# A nanobody interface with the hydrogenase maturation factor HybG

## The starting design and how it sat

The starting design was a 123-residue nanobody (VHH) modelled against HybG.

Target sequence: MCIAWPMRLLEILPDHYGVAELDGVRRRVGLRLLSEVKVGDYVLVHAGYAIEKIDSAEAVTQLEILAELKAGVVKRA

Starting nanobody: QVQLQESGGGLVQPGGSLRLSCAASGDTSGIVAMGWYRQAPGHQRELVAVKLIRRPPRYTESVKGRFTISRDNARKMVYLQMNSLKPEDTAVYYCNAAALIEIGGILILRFYWGQGTQVTVSS

Computed backbone of the complex, before any changes:
């Protein structure tokens, strides 16, 4: 079961692609499923595609929750 | 889908206290966090407090020591005790729940919001 991750759009590229970033790591993502996006928007990414645009306030909190879940798993081990 | 209902807002004098309550209903099994946000006119919605299931609560700096979030997981309730209220705390307060839901084999962290309850701190 894979989690869709919030990523911040850094750049809009030709042909419905973009560059998105999470934790300093940049990835090319397909934007074909979204109608309007701009640099600075947050998007949920799955399988190399942005599947949903999300509000910036939600994205910040989502990343925080996901980071704590990851940290909890690591610390438990 | 999760429904959230806030209560407990109102008008209070500076230095006063209020206790906000929020009930979650519907499909609550995936909830991994509940919290409170607030929005004053002309401002973005901001985090006030969040409580994960296992970790201690987190608060925005301006409310530390004055506000306390607590959860009753059995009743699917979250509370915000607000003490030593200041005019700067005036805002609409929103209950929030974050739930992991599955759509087509994909886990998505979905946010749910209440309708909001007005808190006004004024002499």
């Amino acid at each position: 079961m894979c989690i869709a991750w919030p990523m911040r759009l850094l750049e809009i590229l030709p042909d419905h692609y973009g560059v998105a970033e999470l934790d300093g790591v940049r990835r090319r993502v397909g934007l074909r499923l979204l109608s309007e996006v701009k640099v600075g928007d947050y998007v949920l990414v799955h399988a190399g595609y942005a599947i949903e645009k999300i509000d910036s306030a939600e994205a910040v909190t989502q990343l925080e929750i996901l980071a704590e879940l990851k940290a909890g798993v690591v610390k438990r081990a | 889908q999760v429904q959230l209902q806030e209560s407990g807002g109102g008008l209070v004098q500076p230095g006063g206290s209020l206790r906000l309550s929020c009930a979650a209903s519907g499909d609550t099994s995936g909830i991994v966090a509940m919290g409170w946000y607030r929005q004053a006119p002309g401002h973005q919605r901001e985090l006030v407090a969040v409580k994960l299931i296992r970790r201690p609560p987190r608060y925005t700096e301006s409310v530390k020591g004055r506000f306390t979030i607590s959860r009753d997981n059995a009743r699917k309730m979250v509370y915000l005790q607000m003490n030593s209220l200041k005019p700067e705390d005036t805002a609409v307060y929103y209950c929030n729940a974050a739930a992991l839901i599955e759509i087509g084999g994909i886990l998505i962290l979905r946010f749910y919001w209440g309708q909001g309850t007005q808190v006004t701190v004024s002499s």

The structures were computed, and every verdict on binding was a prediction from a modelled interface, not a measurement. Numbering is sequential along each chain and follows no antibody scheme.

The nanobody's CDR3 lay along the target's N-terminus, where binder Leu107 formed backbone hydrogen bonds with target Cys2 and Ala4. Binder Ala33, Tyr37, Leu52, Leu109 and Phe111 covered a helical stretch of the target from Glu58 to Glu68. Binder Arg58 and Arg110 formed salt bridges with target Glu64 and Glu52, respectively. Each mutant carried substitutions in the working design, meaning the best nanobody up to that point.

## The target's N-terminus and helix face

With Leu107Ala and Phe111Tyr, predicted binding was reduced. Leu107 had packed against target Met1 and Ile3, and Phe111 against target Glu58, Thr61, Gln62 and Ile65. Alanine offers less hydrophobic surface, and tyrosine adds a hydroxyl that needs a partner if buried. Either could have mattered, but the mutant had no reliable pose to inspect.

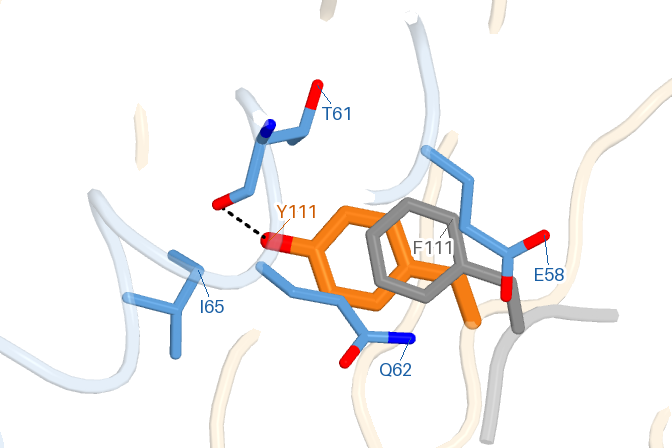
Phe111Tyr beside target Glu58, Thr61, Gln62 and Ile65, with the old side chain gray, the new one orange and target residues blue. Only one of the repeated predictions is pictured each time, with dashes for its possible hydrogen bonds; the text counts only contacts that most of the models share.

Leu52Val with Glu102Leu was predicted to be damaging. Leu52 had rested on target Ile65 and Glu68, and Glu102 on target Met1. Valine shortened one side chain, while leucine removed a charge near the target's N-terminus. The model could not place this mutant with confidence, and the two effects were not separable.

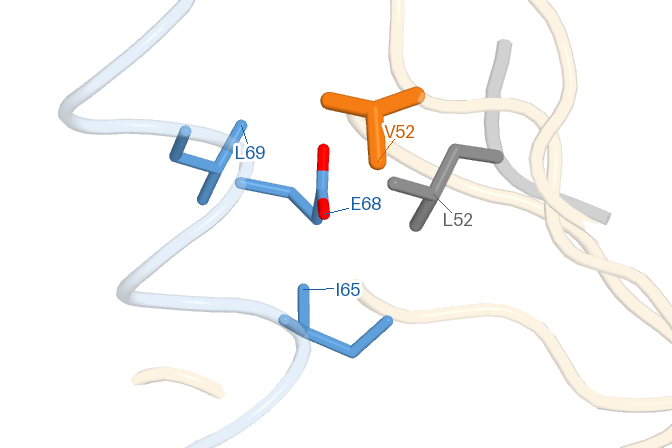
Leu52Val with target Ile65, Glu68 and Leu69.

## The binder's arginines and the target's glutamates

The modelled interface deteriorated sharply with Leu52Lys, Arg55Asn and Arg58His. Leu52 and Arg55 had both lain against target Glu68, while Arg58 paired with target Glu64. No dependable pose emerged. Removing two arginines from an acidic surface, while putting a charge beside target Ile65, plausibly harmed both charge pairing and packing.

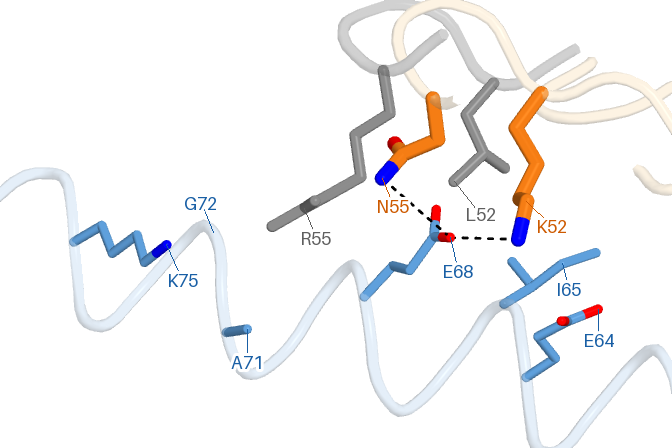
Leu52Lys and Arg55Asn near target Glu64, Ile65, Glu68 and Ala71.

Arg58Tyr with Arg110Lys greatly reduced predicted binding. These arginines had supplied the salt bridges to target Glu64 and Glu52. Tyrosine is uncharged, and lysine lacks arginine's reach and broad hydrogen-bonding group. Both pairings may have suffered, although the pose was too uncertain to show it.

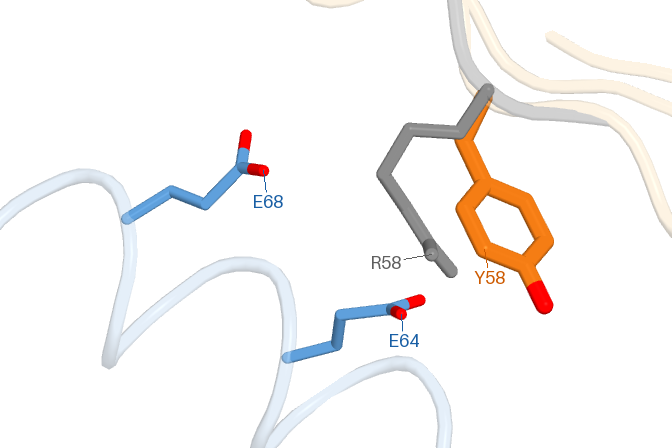
Arg58Tyr laid onto the earlier design's pose, with target Glu64 and Glu68.

Predicted binding was reduced by Arg58Lys with Glu102Leu. The original residues had met target Glu64 and Met1, and the mutant's contacts could not be assigned. Keeping a positive charge at binder position 58 did not protect this combination, but Glu102Leu, shared with an earlier unfavorable mutant, could equally have been responsible.

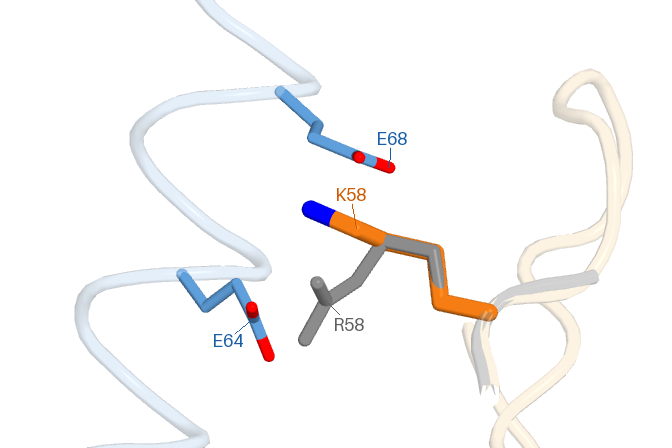
Arg58Lys overlaid on the earlier design's pose, beside target Glu64 and Glu68.

Leu52Val, Arg55Lys and Leu109Met left predicted binding essentially unchanged. Val52 kept target Glu68 and exchanged target Ile65 for Leu69, while Lys55 still lay against target Glu68. Met109 retained leucine's contacts with target Gln62, Ile65 and Leu66 and added a backbone hydrogen bond to that glutamine. Each substitution preserved its side chain's general character, which probably explained the tolerance. None was carried forward.

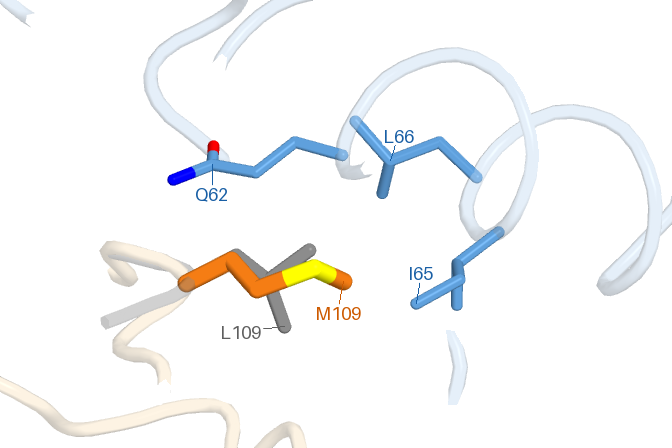
Leu109Met among target Gln62, Ile65 and Leu66.

With Arg55Tyr and Arg58Gly, the modelled interface deteriorated. The arginines had contacted target Glu68 and Glu64, respectively, and the mutant found no convincing placement. Losing positive charge opposite these glutamates was a likely cost, and glycine left no side chain for packing.

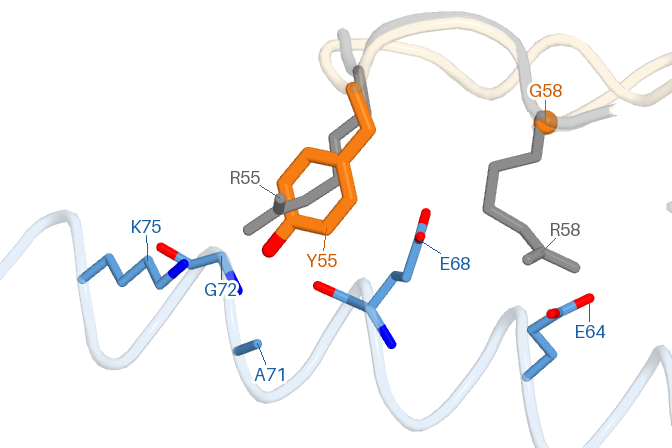
Arg55Tyr and Arg58Gly laid onto the earlier design's pose, near target Glu64, Glu68, Ala71 and Lys75.

## The hydrophobic side chains of CDR3

Val32Met, Leu107Ile and Phe111Arg together were predicted to be highly damaging. Val32 had only grazed target Ile65, whereas Leu107 packed against the target's N-terminus and Phe111 against its helix. Isoleucine moves a branch next to a hydrogen-bonded backbone, and arginine brings charge to a site that had held a nonpolar ring. Without a trustworthy pose, both remained only possible causes.

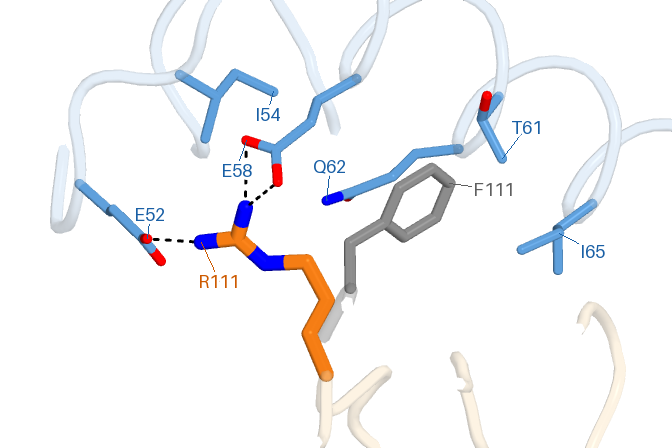
Phe111Arg with target Glu52, Ile54, Glu58, Thr61, Gln62 and Ile65.

Ile106Trp, Leu109Ser and Phe111Leu sharply reduced predicted binding. Ile106 had contacted target His46, while Leu109 and Phe111 shared the surface around target Gln62 and Ile65. Tryptophan might have crowded the first site, and small, polar serine might have left the second poorly covered. The placement was uncertain, and no single substitution could be blamed.

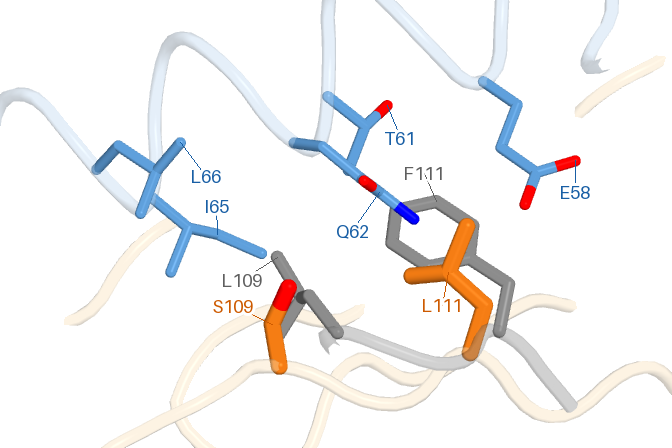
Phe111Leu and Leu109Ser beside target Glu58, Thr61, Gln62, Ile65 and Leu66.

## CDR2 and the contact at target His46

Under Leu52Tyr, Arg58Gly and Ile106Leu, the modelled interface deteriorated severely. A bulky ring replaced the leucine on target Ile65 and Glu68, the arginine paired with target Glu64 disappeared, and the side chain on target His46 changed its branching. The CDR2 substitutions were chemically the more drastic, but no reliable pose tied the loss to them.

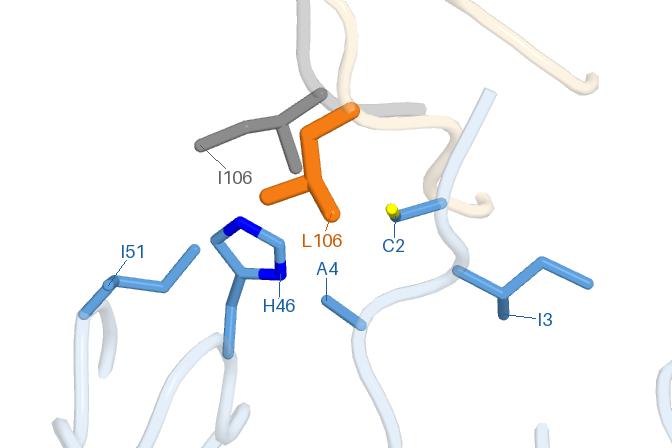
Ile106Leu with target Cys2, Ile3, Ala4, His46 and Ile51.

The combination of Leu52Asn, Arg55Tyr and Arg58His was predicted to be very damaging. The original trio had covered target Glu64, Ile65 and Glu68, and the new contacts were unresolved. As in the earlier mutant at these three positions, a polar residue at 52 and the loss of both arginines probably made a poor match for a hydrophobic patch flanked by acids.

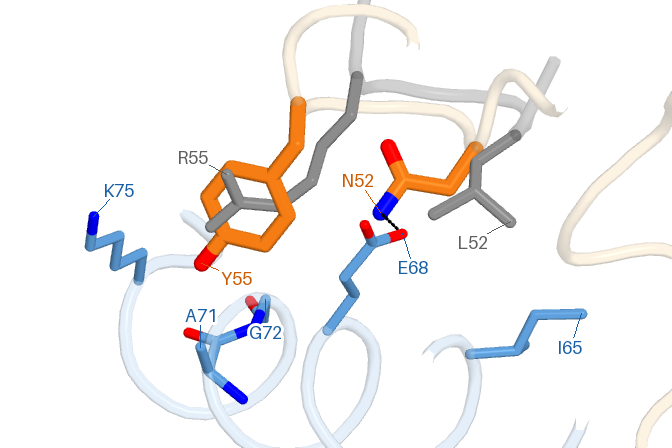
Arg55Tyr and Leu52Asn near target Ile65, Glu68, Ala71 and Lys75.

Arg58Ser with Ile106Asn reduced predicted binding. Serine could not reproduce the salt bridge to target Glu64, and asparagine offered less nonpolar surface to target His46. Either might have weakened the modelled interface, though the mutant could not be positioned well enough to tell.

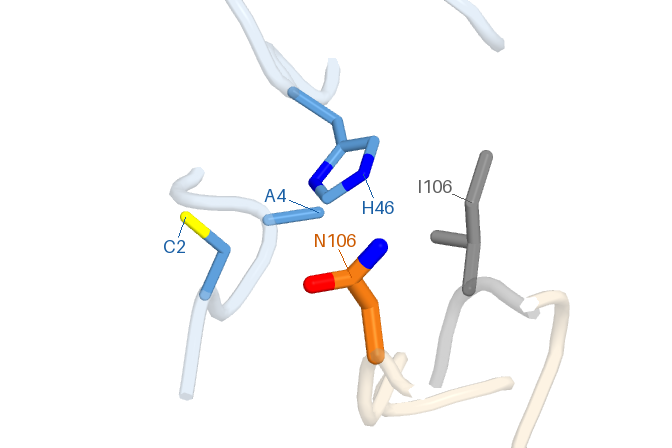
Ile106Asn beside target Cys2, Ala4 and His46.

## Binder positions 111 and 52 along the helix

Gly30Asn, Arg54Gly and Phe111Leu greatly improved predicted binding, and this mutant replaced the start as the working design. Positions 30 and 54 had no stable target contact before or after. Leu111 kept target Glu58, Thr61 and Gln62 but no longer packed against target Ile65, which binder Ala98 now contacted in place of Ala33. Binder Ile106 gained target Ile51, and binder Trp113 gained target Thr61. The salt bridge from binder Arg58 moved from target Glu64 to Glu68.

The smaller leucine may have let the surfaces settle differently. However, Phe111Leu had also appeared in a strongly unfavorable mutant, and the other two substitutions could have acted through loop shape.

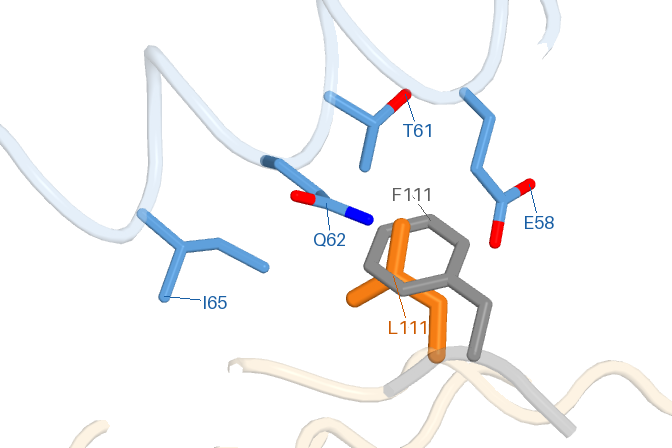
Phe111Leu with target Glu58, Thr61, Gln62 and Ile65.

Against this working design, Leu52Ile, Leu107Asp and Leu111Gly greatly reduced predicted binding. The pose shifted, and position 52 moved from target Glu68 and Leu69 to Glu64 and Ile65. Gly111 scarcely reached the helix, and binder Arg58 lost its bridge to target Glu68. Asp107 kept the N-terminal contacts and added a salt bridge to target Arg76, which apparently could not offset the disturbed helix packing.

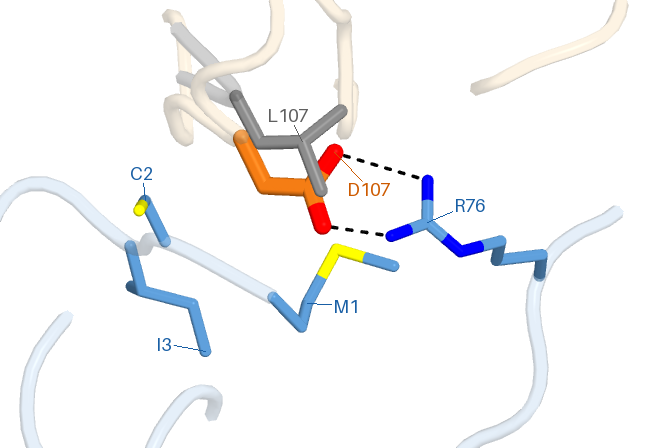
Leu107Asp with target Met1, Cys2, Ile3 and Arg76.

The modelled interface improved with Leu52Val and Pro57Ile, and both were carried forward. Val52 contacted target Glu68 and Leu69, as leucine had, and position 57 made no lasting contact in either form. The gains lay elsewhere: binder Ala33 returned to target Ile65, and binder Arg55 packed against target Glu68 and Ala71, although binder Leu109 lost a backbone hydrogen bond to target Gln62. A shorter side chain or release of the proline's constraint may have helped CDR2 settle. Earlier mutants containing Leu52Val had shown no gain, so valine alone could not be credited.

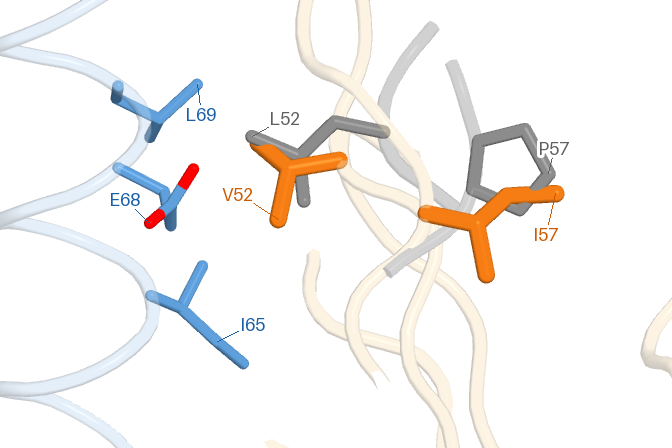
Leu52Val and Pro57Ile with target Ile65, Glu68 and Leu69.

Val52Ile, Glu102Ser and Leu111Ala were predicted to be severely damaging. Ile52 lay on target Ile65 instead of Glu68 and Leu69, Ser102 lost target Met1, and Ala111 merely brushed target Gln62. Binder Arg58 paired with target Glu64 again. This echoed the other mutant with Ile52 and a truncated position 111, suggesting that this combination drew CDR2 back along the helix while leaving too little packing.

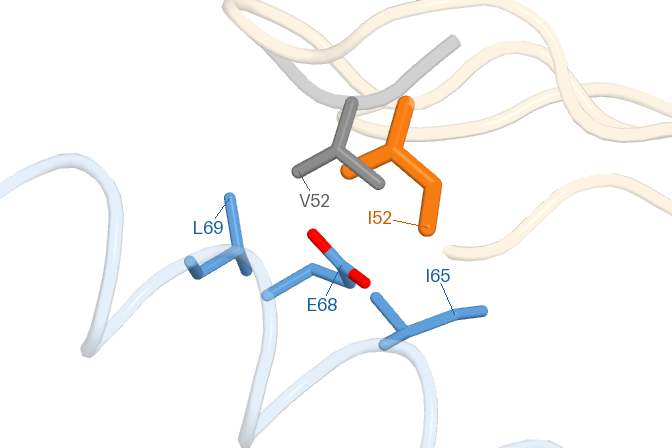
Val52Ile beside target Ile65, Glu68 and Leu69.

Predicted binding was sharply reduced by Val52Phe with Asn96Tyr. Phe52 added target Ile65 to valine's contacts, and Tyr96 packed against that same residue, which asparagine had only skimmed. Hydrogen bonds also appeared to target Glu64 and Gln62. However, binder Ala33 lost target Ile65, and binder Arg55 lost both its packing and its salt bridge with target Glu68. The two rings may have displaced more useful contacts than they supplied.

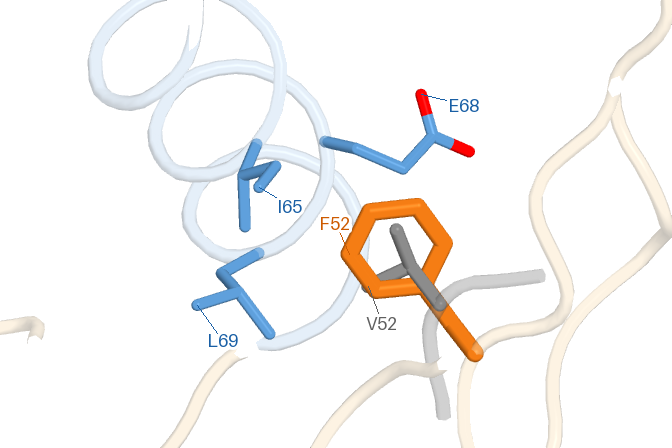
Val52Phe near target Ile65, Glu68 and Leu69.

## The edges of CDR1 and CDR3

With Val32Trp, Gly105Asn and Ile108Leu, the modelled interface deteriorated greatly. Trp32 contacted target Leu69, as valine had. Position 105 traded a faint contact with target Met1 for faint ones with target Cys2 and His46, and position 108 stayed lightly against target Ala4, Leu44 and Ile51. Binder Ala33 lost target Ile65 and binder Trp113 lost its hydrogen bond to target Glu58, though binder Arg55 was no longer near the like charge of target Lys75. These modest changes did not explain so large a loss.

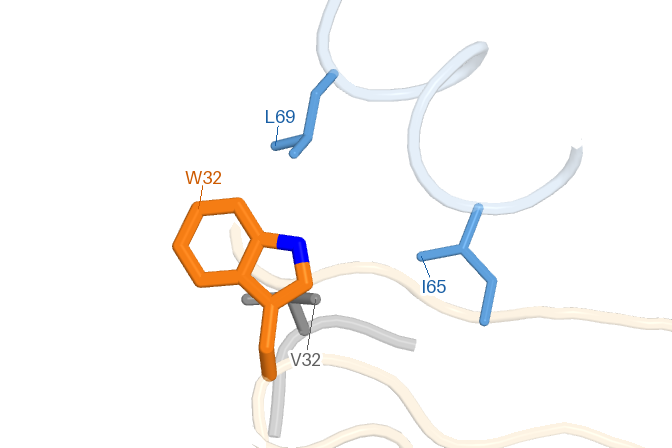
Val32Trp with target Ile65 and Leu69.

## The interface as a whole

The best design carried Gly30Asn, Leu52Val, Arg54Gly, Pro57Ile and Phe111Leu, and its predicted binding was greatly improved over the start.

Final nanobody: QVQLQESGGGLVQPGGSLRLSCAASGDTSNIVAMGWYRQAPGHQRELVAVKVIGRPIRYTESVKGRFTISRDNARKMVYLQMNSLKPEDTAVYYCNAAALIEIGGILILRLYWGQGTQVTVSS

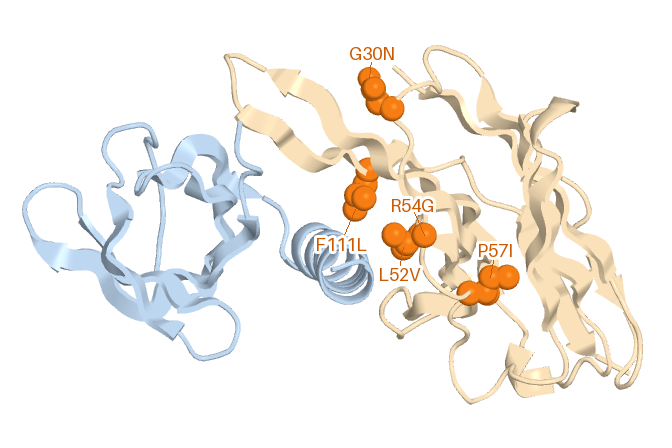
The whole final complex, with the target pale blue, the binder pale orange and side chains that differ from the start as orange spheres.

The predictions favored a binder that held both the target's N-terminus and its helix. In the confidently modelled final complex, binder Leu107 paired its backbone with target Cys2 and Ala4, while binder Leu100, Glu102 and Leu107 covered target Met1 and Ile3. Binder Ile106 lay against target His46 and Ile51. Every mutant that altered position 102, 106 or 107 fared worse, although always alongside other substitutions.

Along the helix, the predictions favored moderately sized aliphatic side chains: valine at binder position 52, leucine at 111, and leucine at 109, where methionine also appeared tolerated. Binder Val32, Ala33, Tyr37, Ala98 and Trp113 completed that surface. Arginine was favored at binder positions 55 and 58, facing target Glu68, and at 110, facing target Glu52. Lysine appeared tolerated at 55, where arginine still sat close to the like charge of target Lys75. Binder Asn30, Gly54 and Ile57 made no steady contact but belonged to the favored combinations.

The predictions argued against combinations that removed Arg58, put polar or aromatic residues or isoleucine at 52, or cut position 111 down to alanine or glycine. Added rings and an extra salt bridge brought no predicted advantage when the existing fit along the helix was disturbed.